# Side-chain replacements in a nanobody against a Phytoplasma protein

The starting design is a 123-residue nanobody (VHH), modelled against an integrase catalytic domain-containing protein from Phytoplasma.

Target sequence: MQYYTEEMILNRQFLNLAKNMKATRPHQILCGGITEVYYQDKVLYVSVVLDTYSRKILAYYVSDYEGAPLIIDTIDKLNVFENDCIFHSYLKFPYYKLDVEEILETKNLIQSFEDRQGIQKGKSSPCTYLTSFFSSFKCECIYYGIPNPRTISKKVMIEAICKYMSYYNLERMHSSLNYATPDAFEKNILKS

Starting nanobody: QVQLQESGGGLVQAGSSLRLACAATGSDFDKRRNGWYRQAPGKQRGMVAIILSDGQTFYADSVKGRFTISRDNAKNTVYLQMNSLKPEDTATYYCHANQRDYSSGSLTVYRYWGQGTQVTVSS

The predicted pose of the binder on its target:
Amino acid sequence: MQYYTEEMILNRQFLNLAKNMKATRPHQILCGGITEVYYQDKVLYVSVVLDTYSRKILAYYVSDYEGAPLIIDTIDKLNVFENDCIFHSYLKFPYYKLDVEEILETKNLIQSFEDRQGIQKGKSSPCTYLTSFFSSFKCECIYYGIPNPRTISKKVMIEAICKYMSYYNLERMHSSLNYATPDAFEKNILKS
Amino acid sequence: QVQLQESGGGLVQAGSSLRLACAATGSDFDKRRNGWYRQAPGKQRGMVAIILSDGQTFYADSVKGRFTISRDNAKNTVYLQMNSLKPEDTATYYCHANQRDYSSGSLTVYRYWGQGTQVTVSS
């Protein structure tokens, strides 16, 4: 039995729960995304979950596979959120898969998708926070941090990515956070 | 254990209104996320409206301005007020609850579904 799965996906209702919203505390609006990192003519997928309030990377996973399993392995690293929390992403593979919706719900995350037309002029979106992160990641960790991408081993590349995630959360200061690190900013707010 | 019971469906003409109710059995109705989903024959179940534990509401674009989700915690009941009904609203409507549970010593999230109530809108 065959039918058009793309047409079924396009006819399924996907909501943008973050439209006209900005987070006012940690653990309200998260953004998920995947970027590619190349080494030895091969690819690694870096999946992240970013808190749009603190800019903190709450979870990440690096793999040579993609699809729903990559997102599931990323989300599994999160604790269950006590309050409802929006998980926002672009409407694209693999985020619209039902397996992804299932794992998000087990963490008290509510799936949200960017509008199909993309971010409209003059409008904010959780996706811009993730774009900013990937820009810094690509520049600082990959472009300037990996001098030998043609010869670096998979293990060493993954180790570099993991070290960058720790540096980003614990040591990298952000002017938008009044020069705090994402981790310090989150901890200060959660204490109050 | 939570059980959800939908009521209020039926056959109506286009332009009519209906009010669906979803009664929860059990004493622990606090801080739930609730939702209404619908499924037409041959389609996947899709979200219609949700109400978060803090009371914020969200709607599918196809029902925005016509449908209103609300919750009465004293009655352990979630409502969907459906105005200006269209034939395209014809579906089985399901109530959904996302319940936090601390009884295992750590936070667990359970999801519950009702059995569904049919809404048919004739032109």

Nothing here is measured; every structure and outcome is a computed prediction. Numbering runs sequentially along each chain, without an antibody scheme.

The nanobody's CDR1 Arg33 forms salt bridges with the target's Asp84 and Glu105. CDR2 meets the target's Asp84, Ile110, Leu17 and Met21, while CDR3 lies along Val80, Glu82 and the helix carrying Glu102 and Glu105. Each round modifies the reference, meaning the best design so far. Replacements are always in the nanobody.

## Round 1: Y59N

What is Y59N likely to do to binding?

Prediction: Likely enhance it.

Tyrosine and asparagine at this CDR2 position both only graze the target's Leu15. The neighbouring binder residue Ala60 now settles against Leu15, so the benefit may be indirect. Y59N joins the reference.

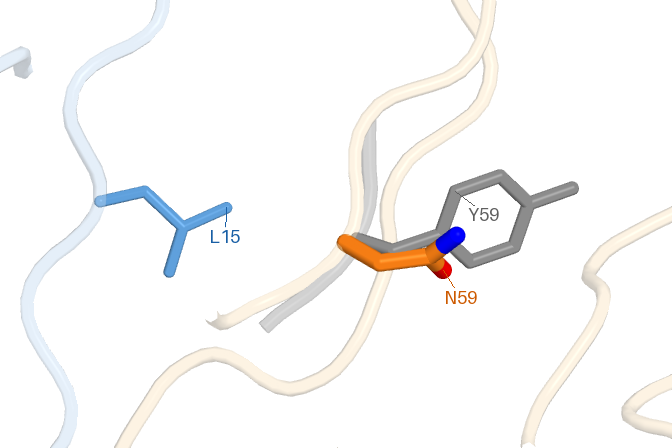
Y59N beside the target's Leu15, with the old side chain gray, the new one orange and target residues blue. Here and below, any dashes link polar atoms that lie close in one sampled model; the text goes by what most predictions agree on, which may be fewer bonds.

## Round 2: R33K+N59Y

Would R33K+N59Y be expected to raise or lower binding relative to the reference?

Prediction: Lower it, most likely by a lot.

The variant has no reliable binding position. Besides salt-bridging the target's Asp84 and Glu105, Arg33 rests against Ile110. Lysine keeps the charge but reaches less far. N59Y also undoes the earlier gain, so this round cannot apportion blame.

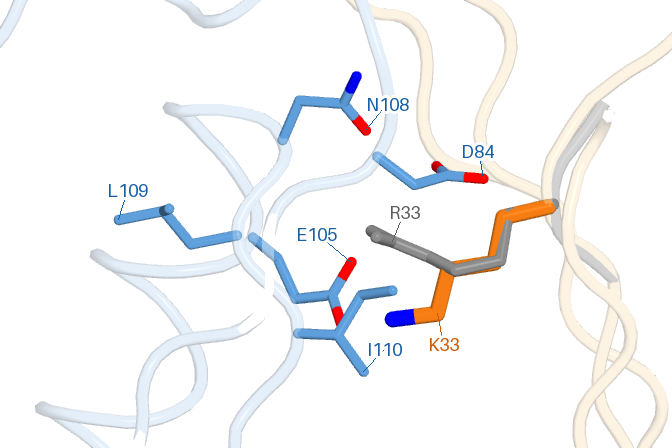
R33K, laid onto the earlier pose, near the target's Asp84, Glu105 and Ile110.

## Round 3: R33Q+N98F

Is the R33Q+N98F variant a poorer binder than the reference?

Prediction: Yes, a far poorer one.

Glutamine cannot form Arg33's salt bridges, and phenylalanine adds bulk where CDR3's Asn98 only brushes the target's Glu105 and Asn108. Either could explain why no convincing complex emerges.

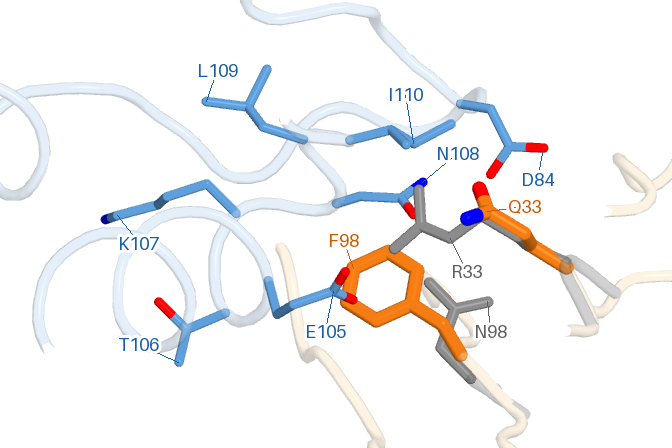
R33Q+N98F, laid onto the earlier pose, near the target's Asp84, Glu105 and Asn108.

## Round 4: R33L

True or false: relative to the reference, R33L would favor binding.

Prediction: False; it would strongly disfavor it.

Leucine could suit the target's Ile110, but offers nothing to the acidic Asp84 and Glu105. The nanobody's placement becomes uncertain, suggesting that hydrophobic contact alone is insufficient here.

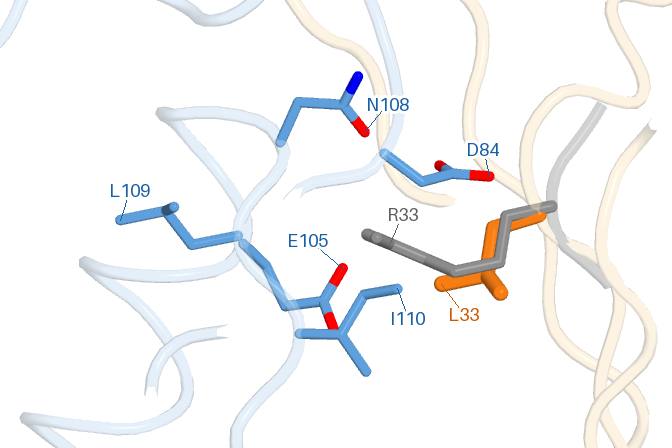
R33L, laid onto the earlier pose, near the target's Asp84, Glu105 and Ile110.

## Round 5: F58M+L107F

Does F58M+L107F give better affinity than the reference has?

Prediction: No, much poorer affinity.

CDR2's Phe58 lies against the target's Leu17 and Met21, and CDR3's Leu107 against Val80 and Glu82. Both replacements stay hydrophobic but change shape, and no dependable pose remains. Their effects cannot be separated.

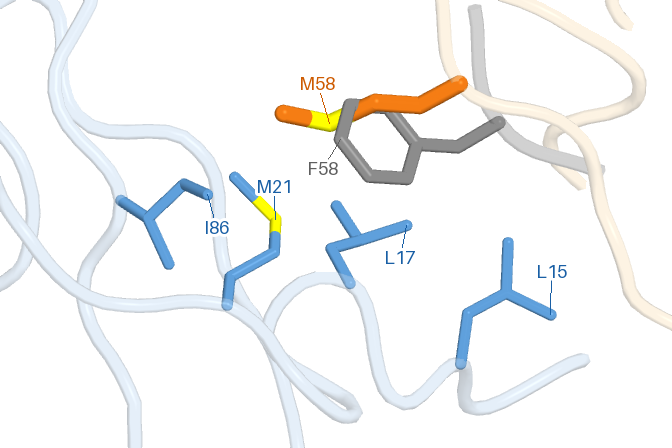
F58M beside the target's Leu15, Leu17 and Met21.

## Round 6: S53H

Does the S53H variant retain less affinity than the reference?

Prediction: No, it retains about the same.

In CDR2, histidine preserves serine's backbone and side-chain hydrogen bonds to the target's Asp84 and presses against it too. The binder's Arg100 gains a hydrogen bond to Asn83. These additions bring no clear benefit, so Ser53 stays.

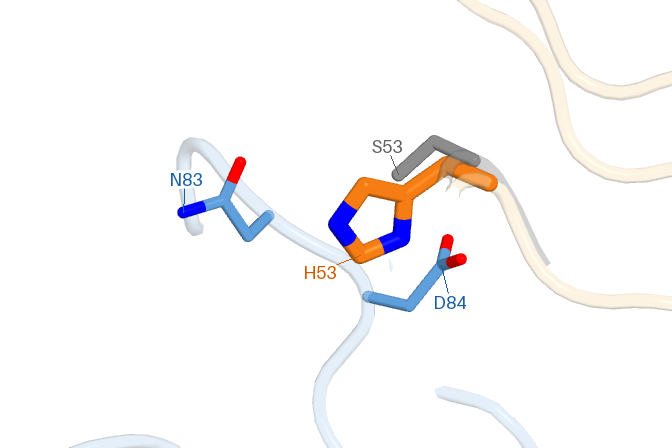
S53H beside the target's Asn83 and Asp84.

## Round 7: R33K

What is R33K alone likely to do to binding?

Prediction: Likely diminish it sharply.

Even with Asn59 kept, lysine leaves the complex poorly defined. Positive charge is apparently not enough: arginine's longer reach and broad guanidinium group probably let it engage several target residues at once.

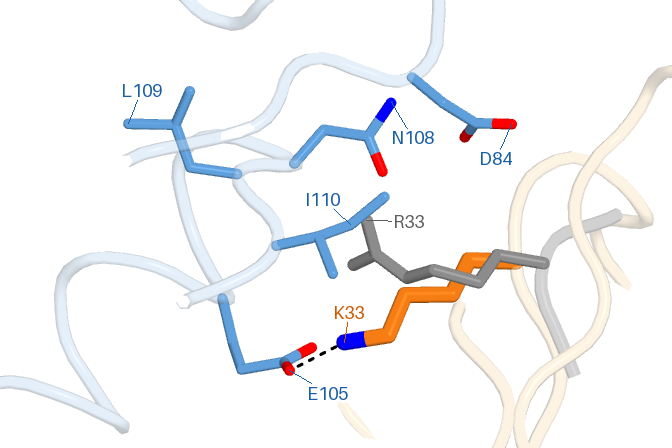
R33K near the target's Asp84, Glu105 and Ile110.

## Round 8: S53P

Would S53P be expected to raise or lower binding relative to the reference?

Prediction: Lower it, most likely severely.

Ser53's backbone hydrogen-bonds to the target's Asp84. Proline has no backbone NH to donate and constrains the loop, either of which could explain the loss of a trustworthy pose.

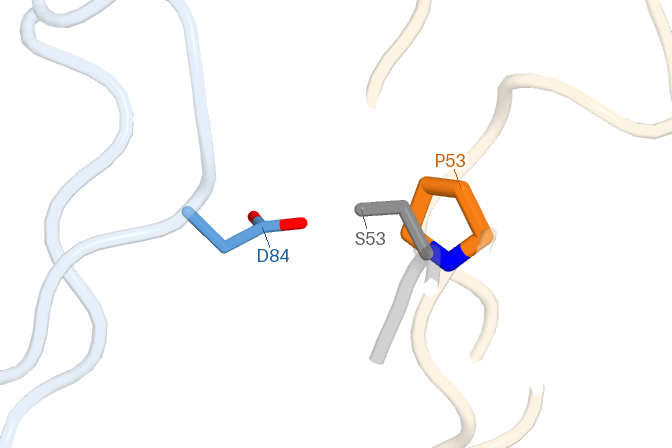
S53P beside the target's Asp84.

## Round 9: L107N

Is the L107N variant a poorer binder than the reference?

Prediction: Yes, much poorer.

Short, polar asparagine is probably a weak substitute for leucine against the target's Val80 and Glu82. The variant cannot be placed with confidence.

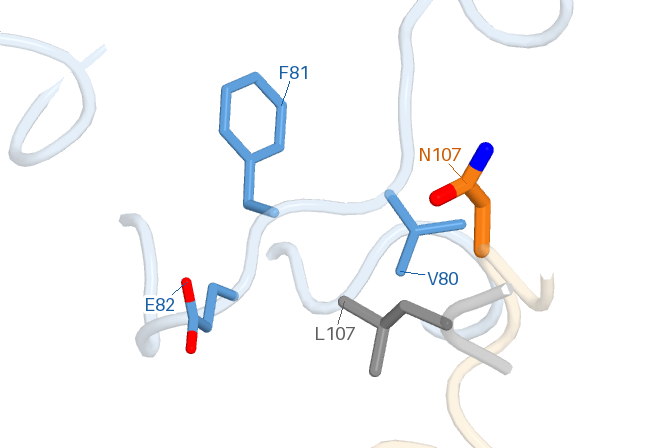
L107N, laid onto the earlier pose, near the target's Val80, Phe81 and Glu82.

## Round 10: R100K

True or false: relative to the reference, R100K would favor binding.

Prediction: True.

Both residues hydrogen-bond from CDR3 to the backbone of the target's Glu82, and both carry a charge suited to this acidic loop. The contacts do not explain lysine's advantage. The reference is now Y59N+R100K.

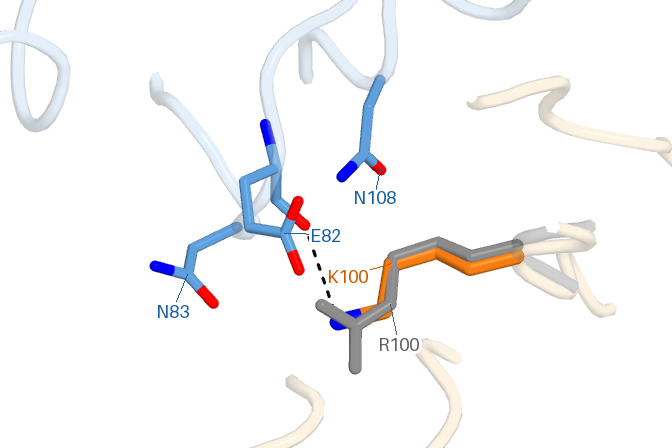
R100K near the target's Glu82, Asn83 and Asn108.

## Round 11: L107R

Does L107R give better affinity than the reference has?

Prediction: No, far poorer affinity.

Arginine keeps leucine's contact with the target's Val80 and adds a salt bridge to Glu82. Despite small gains elsewhere, the binder's Arg33 loses its hydrogen bond to Asn108, and its Tyr102 stops resting on Glu82. These disturbances may outweigh the new charge pair.

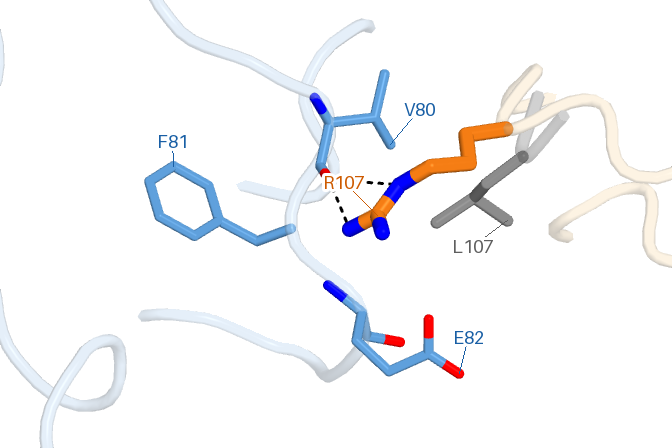
L107R beside the target's Val80, Phe81 and Glu82.

## Round 12: S53V

Does the S53V variant retain less affinity than the reference?

Prediction: No, it holds more.

Valine gives up serine's side-chain hydrogen bond to the target's Asp84 but keeps the backbone one. Alongside histidine and proline, this suggests the backbone bond is the one that matters, though it leaves the gain unexplained. S53V is carried forward.

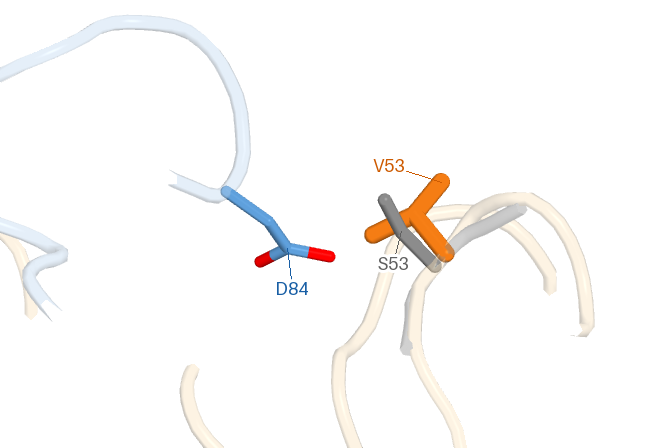
S53V beside the target's Asp84.

## Round 13: N98Q

What is N98Q likely to do to binding?

Prediction: Likely diminish it greatly.

In the current reference, Asn98 hydrogen-bonds to the target's Asn108. Glutamine offers the same amide one carbon further out, yet yields no credible pose. Space may be tight here, which would also fit the phenylalanine variant.

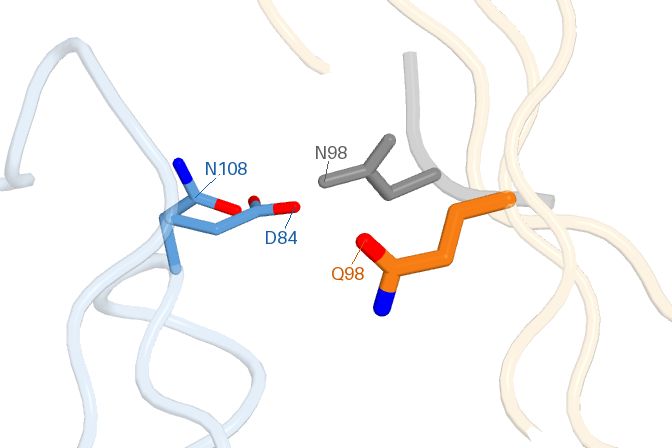
N98Q near the target's Asp84 and Asn108.

## Round 14: L52P+R111I

Would L52P+R111I be expected to raise or lower binding relative to the reference?

Prediction: Lower it, most likely by a wide margin.

In CDR2, proline keeps leucine's contact with the target's Asp84 but loses Ile110, which the binder's Ile50 now touches. In CDR3, isoleucine still meets Glu105 but forfeits arginine's salt bridges to Glu102 and Glu105. Either replacement could be responsible.

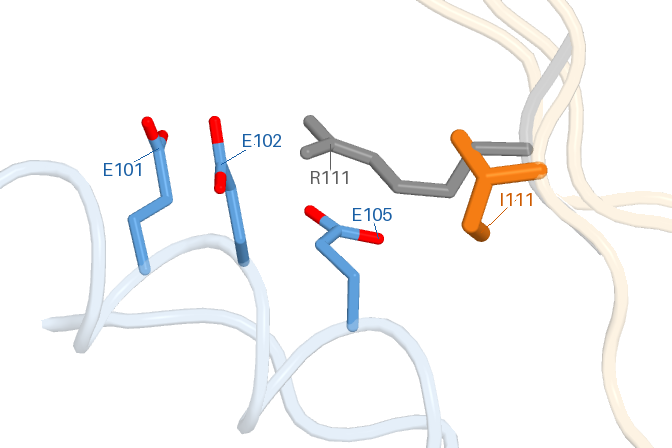
R111I beside the target's Glu101, Glu102 and Glu105.

## Round 15: I50A+L107R

Is the I50A+L107R variant a poorer binder than the reference?

Prediction: No, it is a better binder.

Trimming CDR2's Ile50 removes its contact with the target's Leu17, leaving alanine just skimming Ile110. Arg107 only brushes Val80 and Thr106, where leucine lay against Val80 and Glu82.

The wider interface shifts. Framework Tyr37 gains a hydrogen bond to the target's Glu101, and framework Met47 reaches Ile110. Arg33 trades its Glu105 salt bridge for a hydrogen bond to Leu109's backbone, while Asn98 and Lys100 lose their hydrogen bonds to Asn108 and Glu82.

Alanine may let the nanobody reseat itself, but I50A is untested alone, and Val53 is also new since round 11. Both replacements enter the reference together.

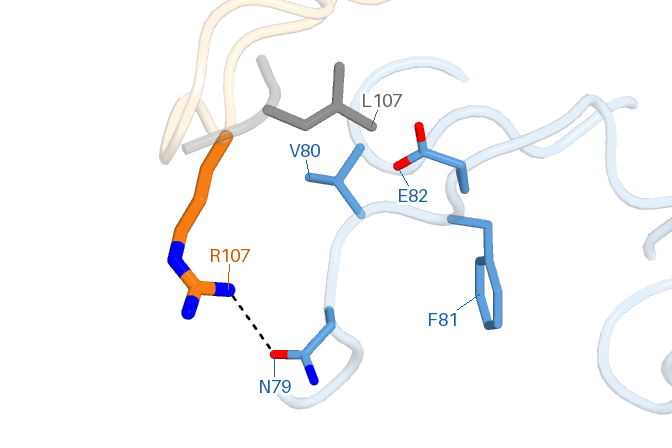
L107R near the target's Val80, Phe81 and Glu82.

## Round 16: Y102R

True or false: relative to the reference, Y102R would favor binding.

Prediction: False; binding would be essentially unaffected.

CDR3's Tyr102 leans on the target's Glu82 and hydrogen-bonds to its backbone. Arginine instead salt-bridges Glu82 and hydrogen-bonds to Asn83, while the binder's Lys100 loses contact with Phe81 and Asn108. Gains and losses seem to cancel, so Tyr102 stays.

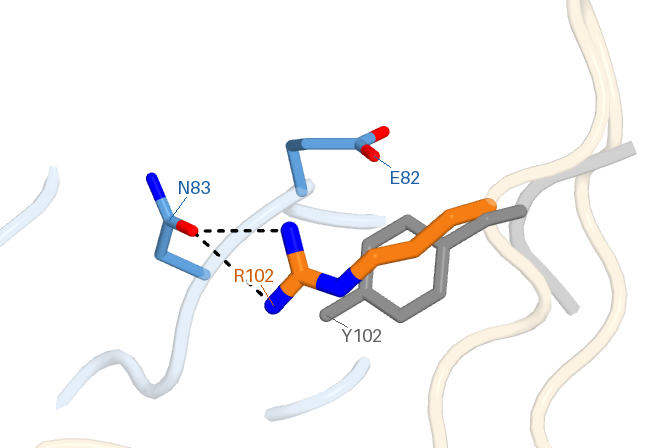
Y102R beside the target's Glu82 and Asn83.

## The resulting design

The best design is I50A+S53V+Y59N+R100K+L107R. It has a confidently modelled interface and is predicted to bind far better than the start.

Final nanobody: QVQLQESGGGLVQAGSSLRLACAATGSDFDKRRNGWYRQAPGKQRGMVAAILVDGQTFNADSVKGRFTISRDNAKNTVYLQMNSLKPEDTATYYCHANQKDYSSGSRTVYRYWGQGTQVTVSS

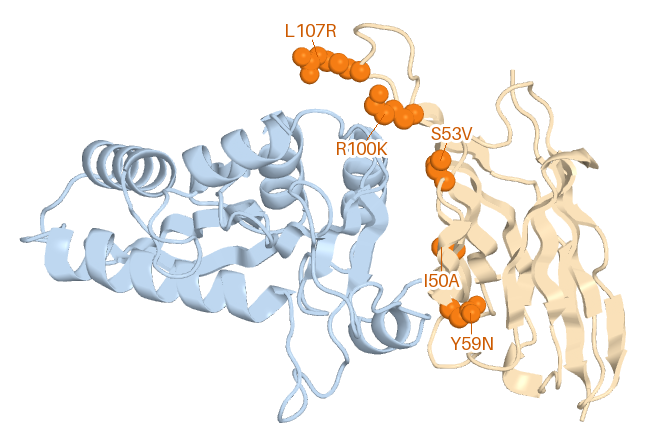
The whole final complex, with the target pale blue, the binder pale orange and side chains that differ from the start as orange spheres.

## What this target wants

Above all, the predictions favor arginine at binder position 33, against the target's Asp84 and Ile110. They also favor a residue at 53 that preserves the backbone bond to Asp84, with valine the best tried, compact asparagine at 98, and lysine at 100 beside Glu82. Position 102 accepts tyrosine or arginine.

Hydrophobic Met47 and Phe58 cover the target's Leu15, Ile110, Leu17 and Met21, and Asn59 helps nearby. Framework Tyr37 and Arg45 meet the acidic helix at Glu101 and Glu102. Phe58, Leu52 and Arg111 are sensible to keep, although each is replaced only as part of a pair.

The predictions argue against lysine or leucine at 33, proline at 53, a longer side chain at 98 and asparagine at 107. Arg107 is favored only in the design that also carries Ala50 and Val53. Throughout, an added salt bridge appears to count for less than the fit of the whole interface.